# Side-chain changes in a nanobody against an archaeal SPASM domain protein

The target is a 4Fe4S-binding SPASM domain-containing protein from a Thermoprotei archaeon, and the sequence used may be a single domain of it. The binder is a 114-residue nanobody.

Target sequence: MENSENKIIFHSKNHCPSLEACIILDLDTREVCKAIYERPTEDLIRRLNPKLRFTRNYDCIRPYSDYCEEIIILEK

Starting nanobody: QVQLVESGGGLVQAGGSLRLSCAASGSISSSHMTGWYRQAPGKQRELVAAIYKSGRLYYADSVKGRFTLSRDNAKNTVYLQMNSLKPEDTAVYYCNVFRGGDYWGQGTQVTVSS

The site comprises the target's helical residues Leu19, Glu20 and Cys22 to Ile24, together with loop residues Asn14, His15, Asp26, Leu27, Cys60 and Pro63 to Tyr67. Numbering runs sequentially along each chain and follows no antibody scheme.

All structures and binding outcomes here are computed predictions, not laboratory measurements. Each variant is built on and compared with the baseline, the best design up to that point. The first baseline is the starting nanobody, which cannot be placed reliably on the target.

## M33W, Y52W and Y58D

Given M33W in CDR1 and Y52W and Y58D in CDR2, the binder will likely bind the target about as before. Neither version settles into a dependable position, so the larger rings and added negative charge cannot be judged from contacts. The baseline stands.

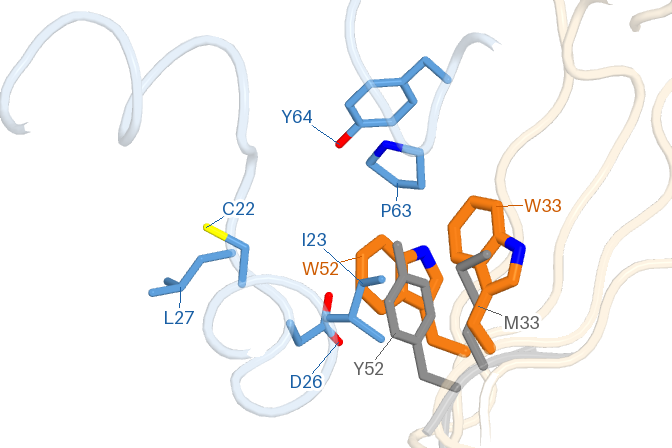
Y52W and M33W near target Cys22, Ile23, Asp26, Leu27, Pro63 and Tyr64, with old side chains gray, new ones orange and target residues blue. Only one of the repeated predictions is pictured each time, with dashes for its possible hydrogen bonds; the text goes by what most predictions agree on, which may be fewer bonds.

## Y52N and F98N

Relative to the baseline, Y52N in CDR2 and F98N in CDR3 make the predicted interaction weaker. Both replace an aromatic ring with a small polar amide. The placement remains uncertain, so contacts offer no explanation, and the pair is dropped.

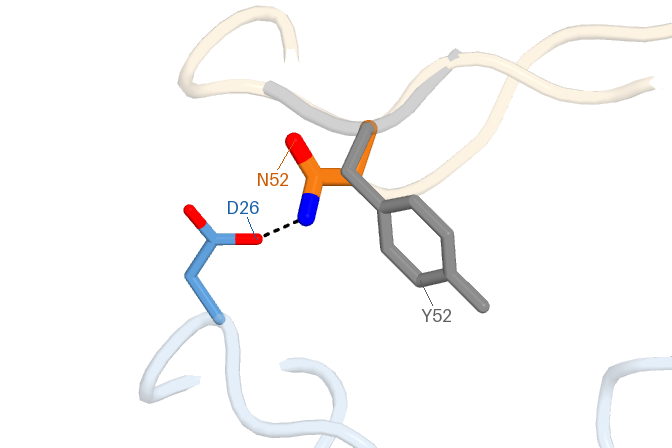
Y52N near target Asp26, with the old binder overlaid on the new pose.

## G100Y

The predicted effect of G100Y in CDR3 is to strengthen binding. The binder now adopts a defined position, yet Tyr100 makes no consistent contact with the target. Replacing a flexible glycine may restrain the loop, although contacts alone do not explain the gain. G100Y enters the baseline.

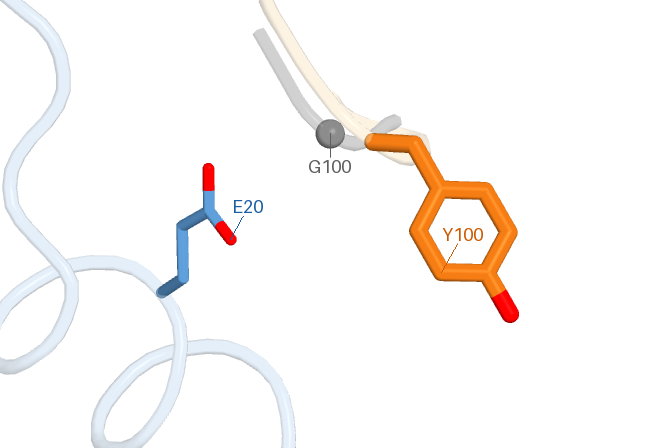
G100Y near target Glu20.

## H32F, Y52N and F98M

The H32F, Y52N and F98M variant is predicted to be less able to bind the target. In the baseline, His32 of CDR1 rests against target Ile24, Phe98 lies against Glu20 and Ile23, and Tyr52 only grazes Ile23, Asp26 and Pro63. The variant loses this defined placement. Disturbed packing along the helix is a possible cause, but no change is isolated and none is kept.

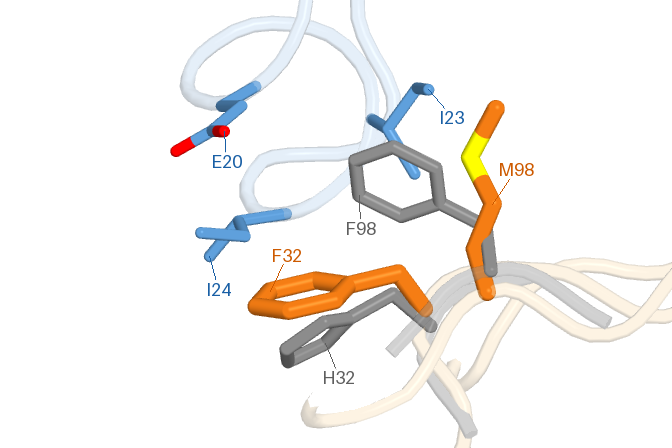
H32F and F98M near target Glu20, Ile23 and Ile24, overlaid on the earlier design's pose.

## Y52R

With Y52R, the binder will likely bind the target better. Where tyrosine made only glancing contact, Arg52 hydrogen-bonds to the backbone of target Cys22, Ile23 and Leu27, and lies against Asp26 with a salt bridge. The binder's His32 also gains contact with Ile23.

Backbone carbonyls near the end of a helix often lack hydrogen-bond partners. Arginine's long reach and guanidinium donors probably suit this spot for that reason. Y52R is carried forward.

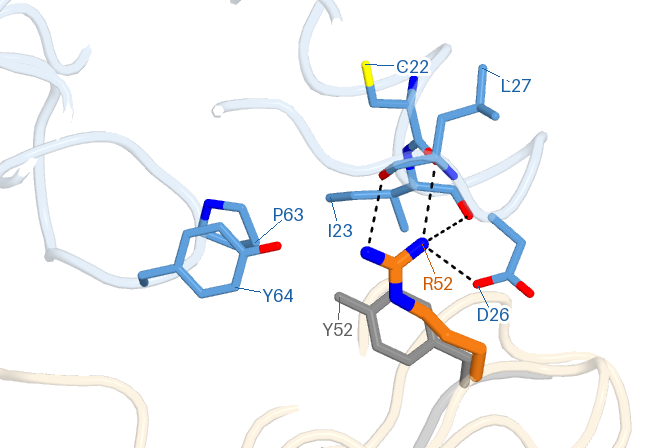
Y52R near target Cys22, Ile23, Asp26, Leu27, Pro63 and Tyr64.

## Y58S

Compared with the baseline, Y58S makes the predicted interaction weaker. Tyr58 in CDR2 sits against target Tyr64, whereas Ser58 has no lasting target contact. Serine appears too short to reach this loop, and nothing compensates for the loss. Tyr58 stays.

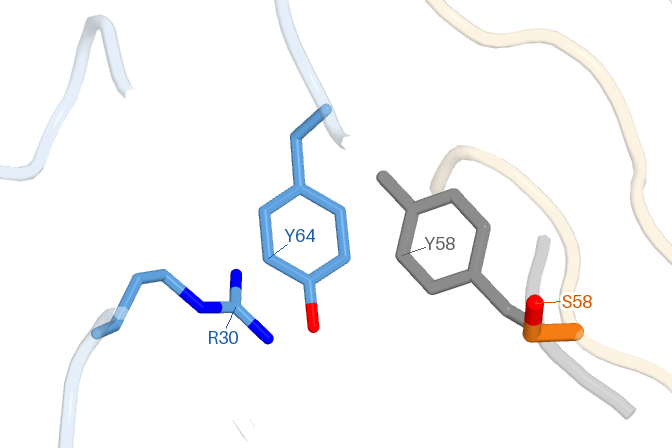
Y58S near target Arg30 and Tyr64.

## H32I, R56K and Y100V

Together, H32I, R56K and Y100V are predicted to strengthen binding. Ile32 keeps histidine's contacts with target Ile23 and Ile24 and extends them to Glu20. In CDR2, Lys56 remains against Asp26 but lacks the salt bridge that Arg56 made. Val100 brushes Glu20, where Tyr100 brushed Ile24.

Elsewhere, the binder's Arg52 gains packing against Ile23, Phe98 against Leu19, and framework Trp104 against Asp66. A branched aliphatic residue at 32 plausibly fits the helix's isoleucines better than histidine does, but the credit cannot be divided. All three changes enter the baseline.

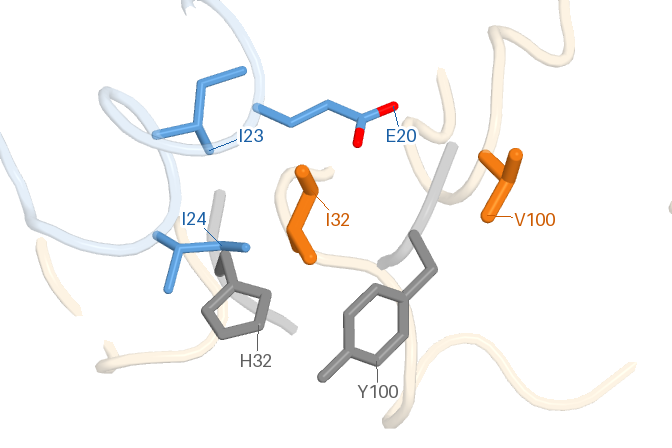
H32I and Y100V near target Glu20, Ile23 and Ile24.

## M33A

The M33A variant is expected to be far less able to bind the target. Met33 in CDR1 lies against target Pro63, and with alanine there the binder has no reliable position. Methionine's long nonpolar side chain probably fills space beside the proline ring that a methyl group leaves empty. Met33 is retained.

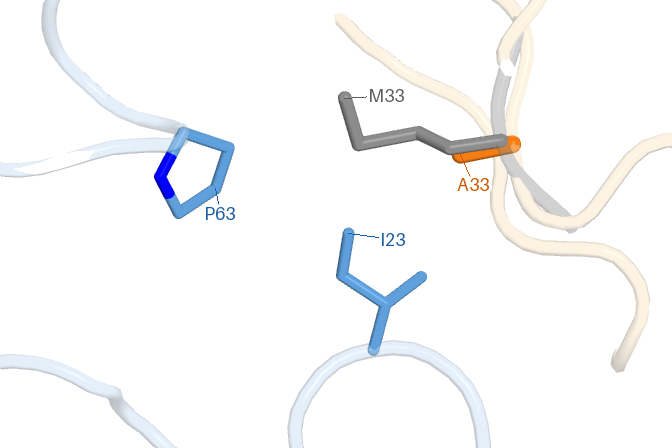
M33A near target Ile23 and Pro63, overlaid on the earlier design's pose.

## R99S

Given R99S in CDR3, the binder will likely bind much as before. Neither arginine nor serine engages the target consistently, which may explain the tolerance. A hydrogen bond from framework Gln44 to target Ser65 disappears without evident cost. The baseline keeps Arg99.

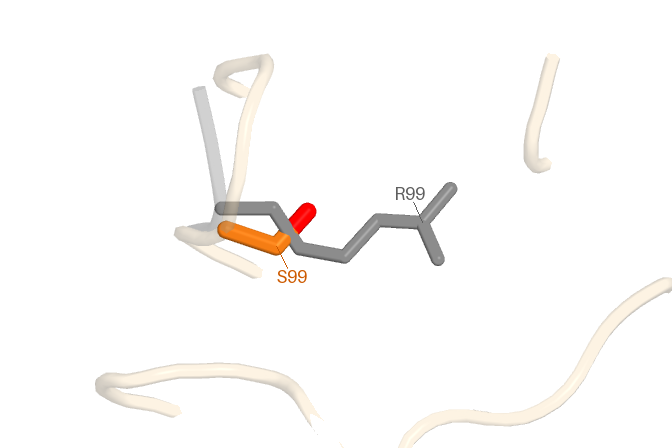
R99S, with no target residue close enough to be drawn.

## K56L and G101F

Relative to the baseline, K56L and G101F make the predicted interaction stronger. Leu56 sits against target Asp26 as lysine did, but carries no charge. In CDR3, Gly101 only skimmed Glu20, whereas Phe101 lies against His15.

The binder's Arg52 loses its salt bridge with Asp26, so that charge pair appears dispensable. Added nonpolar contact may account for the gain, though neither change is tested alone. Both are carried forward.

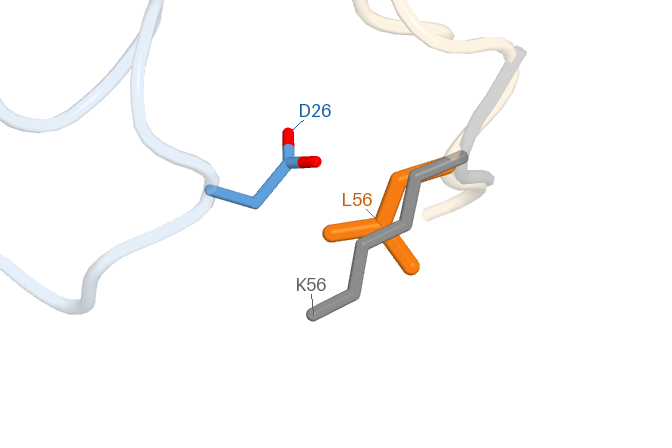
K56L near target Asp26.

## R52L

The predicted effect of R52L is to weaken binding greatly. In this baseline, Arg52 hydrogen-bonds to the backbone of target Cys22 and Leu27 and presses against Ile23 and Asp26. With leucine, the binder cannot be placed with confidence. Its side chain donates no hydrogen bonds, which suggests that nonpolar bulk is insufficient here. Arg52 stays.

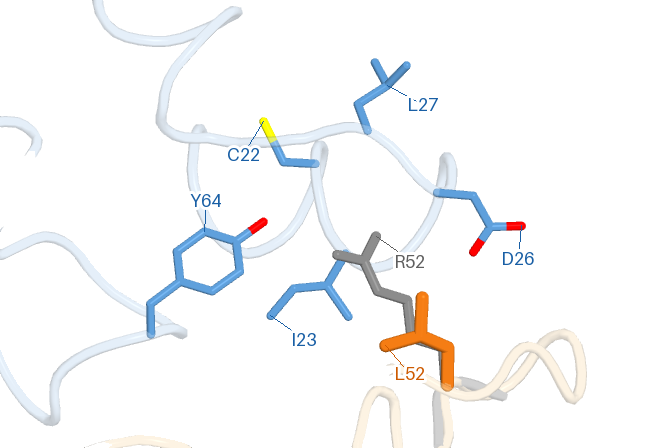
R52L near target Cys22, Ile23, Asp26, Leu27 and Tyr64.

## R52L, L56I and Y58W

The R52L, L56I and Y58W variant is predicted to be far less able to bind. It alters the CDR2 residues that meet the target's backbone, Asp26 and Tyr64, and no dependable placement remains. R52L alone causes a similar loss, so little can be learned about Ile56 or Trp58 except that they do not offset it. None is kept.

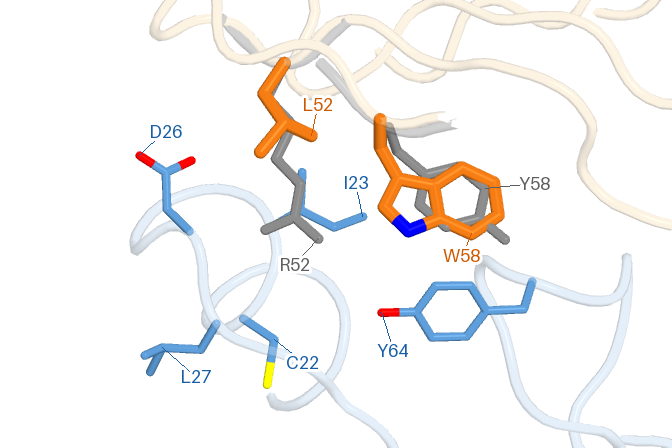
R52L and Y58W near target Cys22, Ile23, Asp26, Leu27 and Tyr64, overlaid on the earlier design's pose.

## F101W

With F101W, the binder will likely bind about equally well. Phe101 lies against target His15, but the larger tryptophan ring finds no persistent contact. The His15 contact therefore seems to contribute little. The baseline keeps Phe101.

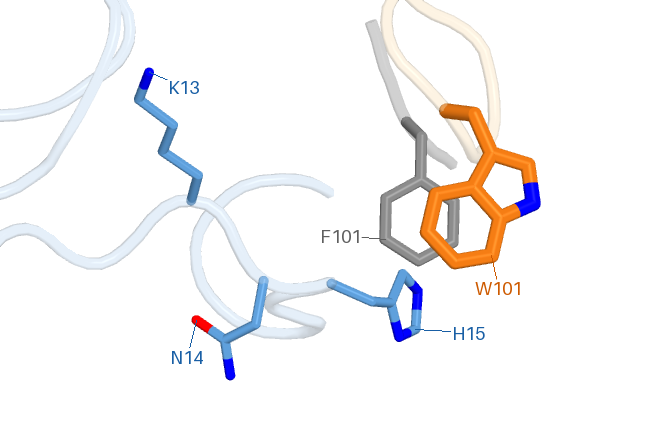
F101W near target Lys13, Asn14 and His15.

## I32Y and F101S

Compared with the baseline, I32Y and F101S make the predicted interaction weaker. Tyr32 touches target Ile24 but loses isoleucine's contacts with Glu20 and Ile23, and Ser101 does not hold His15. The binder also loses the packing of Arg52 against Ile23, Phe98 against Leu19 and Trp104 against Asp66, although Arg52 regains its salt bridge with Asp26.

Those lost secondary contacts are the ones that appeared when Ile32 was introduced. Since F101W gave up His15 at no clear cost, a poor fit of tyrosine against the helix is the likelier cause, though it is not isolated. Both changes are dropped.

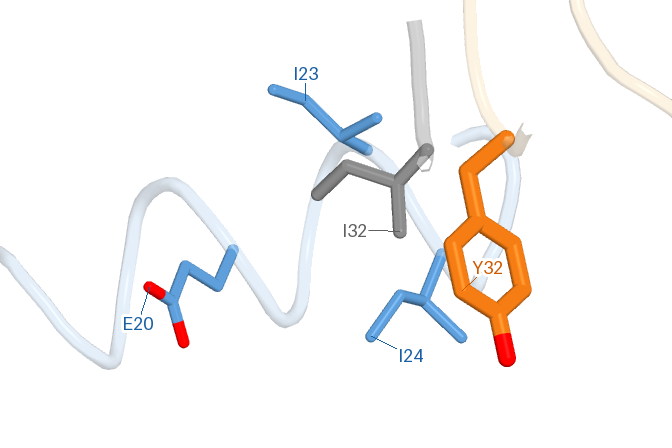
I32Y near target Glu20, Ile23 and Ile24.

## Y58E

The Y58E change is predicted to leave binding about as it is. Glu58 only grazes target Tyr64, against which Tyr58 packed, but the binder's Arg52 gains a hydrogen bond to Tyr64. That bond and glutamate's greater reach may explain why it is tolerated where serine, on an earlier baseline, was not. Tyr58 remains.

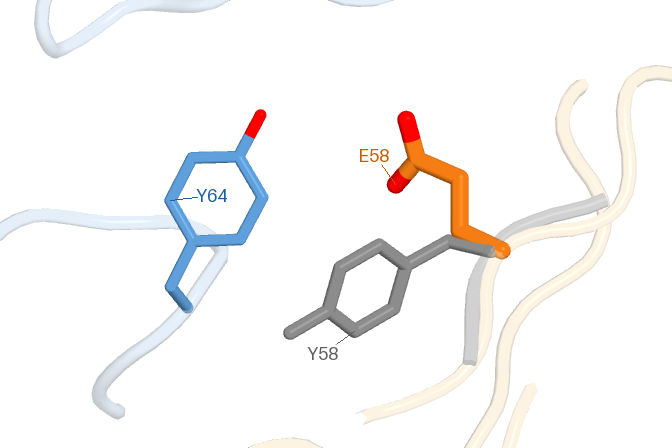
Y58E near target Tyr64.

## F101E

The F101E variant is expected to be about as able to bind as the baseline. Glutamate gives up phenylalanine's contact with target His15 and forms no stable replacement. Tolerance of both a large ring and an acid suggests that position 101 is peripheral. Phe101 is retained.

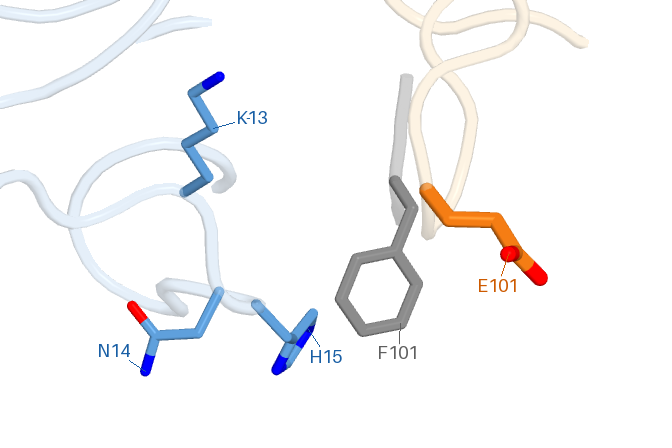
F101E near target Lys13, Asn14 and His15.

## R52S

Given R52S, the binder will likely bind far worse, and its position on the target becomes uncertain. Serine can donate a hydrogen bond, but it is probably too short to reach the backbone of target Cys22 and Leu27 or to cover Ile23 and Asp26 as arginine does. The baseline stands.

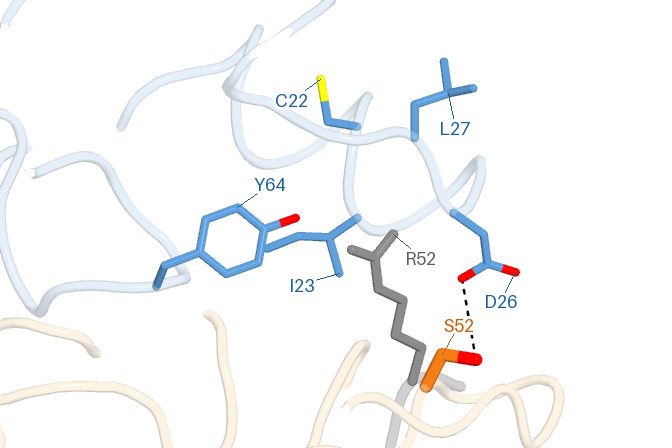
R52S near target Cys22, Ile23, Asp26, Leu27 and Tyr64.

## I32H and R52A

Relative to the baseline, I32H and R52A make the predicted interaction much weaker. They remove the isoleucine that covers target Glu20, Ile23 and Ile24 and the arginine that bonds to the backbone, and the binder loses its defined placement. An earlier baseline held its position with His32, so R52A is the likelier cause. Neither is kept.

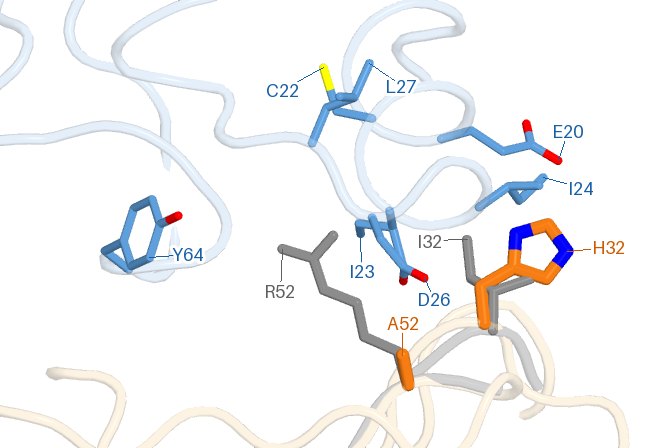
R52A and I32H near target Glu20, Cys22, Ile23, Ile24, Asp26 and Leu27, overlaid on the earlier design's pose.

## R52H

The predicted effect of R52H is to weaken binding greatly, leaving no reliable placement. Histidine can donate hydrogen bonds, but it is shorter than arginine and mostly uncharged at neutral pH. It presumably cannot span the backbone of target Cys22 and Leu27. Arg52 stays.

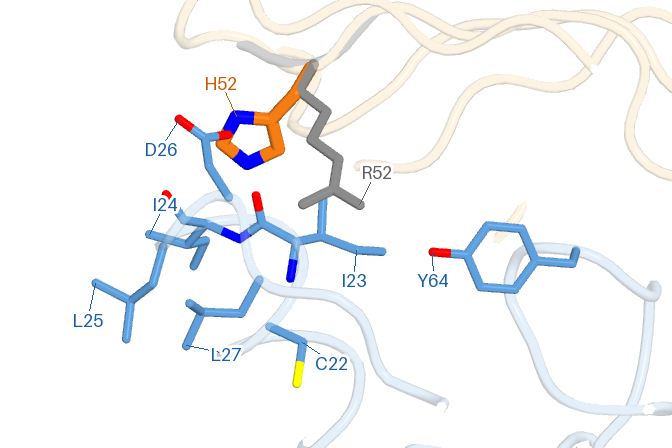
R52H near target Cys22, Ile23, Asp26 and Leu27, overlaid on the earlier design's pose.

## The resulting design and what the target favors

The best design is the baseline established by K56L and G101F. It differs from the start by H32I, Y52R, R56L, G100V and G101F. It is predicted to bind far better than the starting nanobody, with moderate confidence in the modelled interface.

Final sequence: QVQLVESGGGLVQAGGSLRLSCAASGSISSSIMTGWYRQAPGKQRELVAAIRKSGLLYYADSVKGRFTLSRDNAKNTVYLQMNSLKPEDTAVYYCNVFRVFDYWGQGTQVTVSS

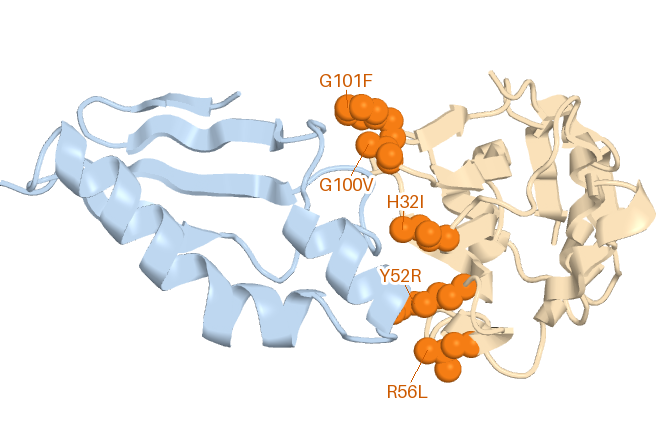
The final complex, with the target pale blue, the binder pale orange and side chains that differ from the start as orange spheres.

The predictions most clearly favor arginine at binder position 52, where a long hydrogen-bond donor reaches the backbone of target Cys22 and Leu27. They also favor nonpolar cover for the helix, with Ile32 against Glu20, Ile23 and Ile24, and Phe98 against Leu19, Glu20 and Ile23. The evidence for these two binder residues comes only from combined changes.

Along the target's Pro63 to Tyr67 loop, the predictions favor a long nonpolar side chain such as Met33 against Pro63, and tyrosine or glutamate at 58 beside Tyr64. The binder's framework also contributes, although it is never varied. Tyr37 hydrogen-bonds to the backbone of Pro63, Leu47 packs against Pro63 and Tyr64 and pairs backbones with the latter, and Gln44 hydrogen-bonds to Ser65 and Tyr67. Arg45 forms a salt bridge with Asp66, which Trp104 also touches.

Target Asp26 does not appear to need a charged partner, since it accepts packing from the binder's Leu56 and a hydrogen bond from Ser54. Binder Val100 and Phe101 lie against His15, but position 101 tolerates varied chemistry, as does 99. The predictions argue against leucine, serine or histidine at 52, alanine at 33 and serine at 58, and less firmly against alanine at 52 and aromatic bulk at 32.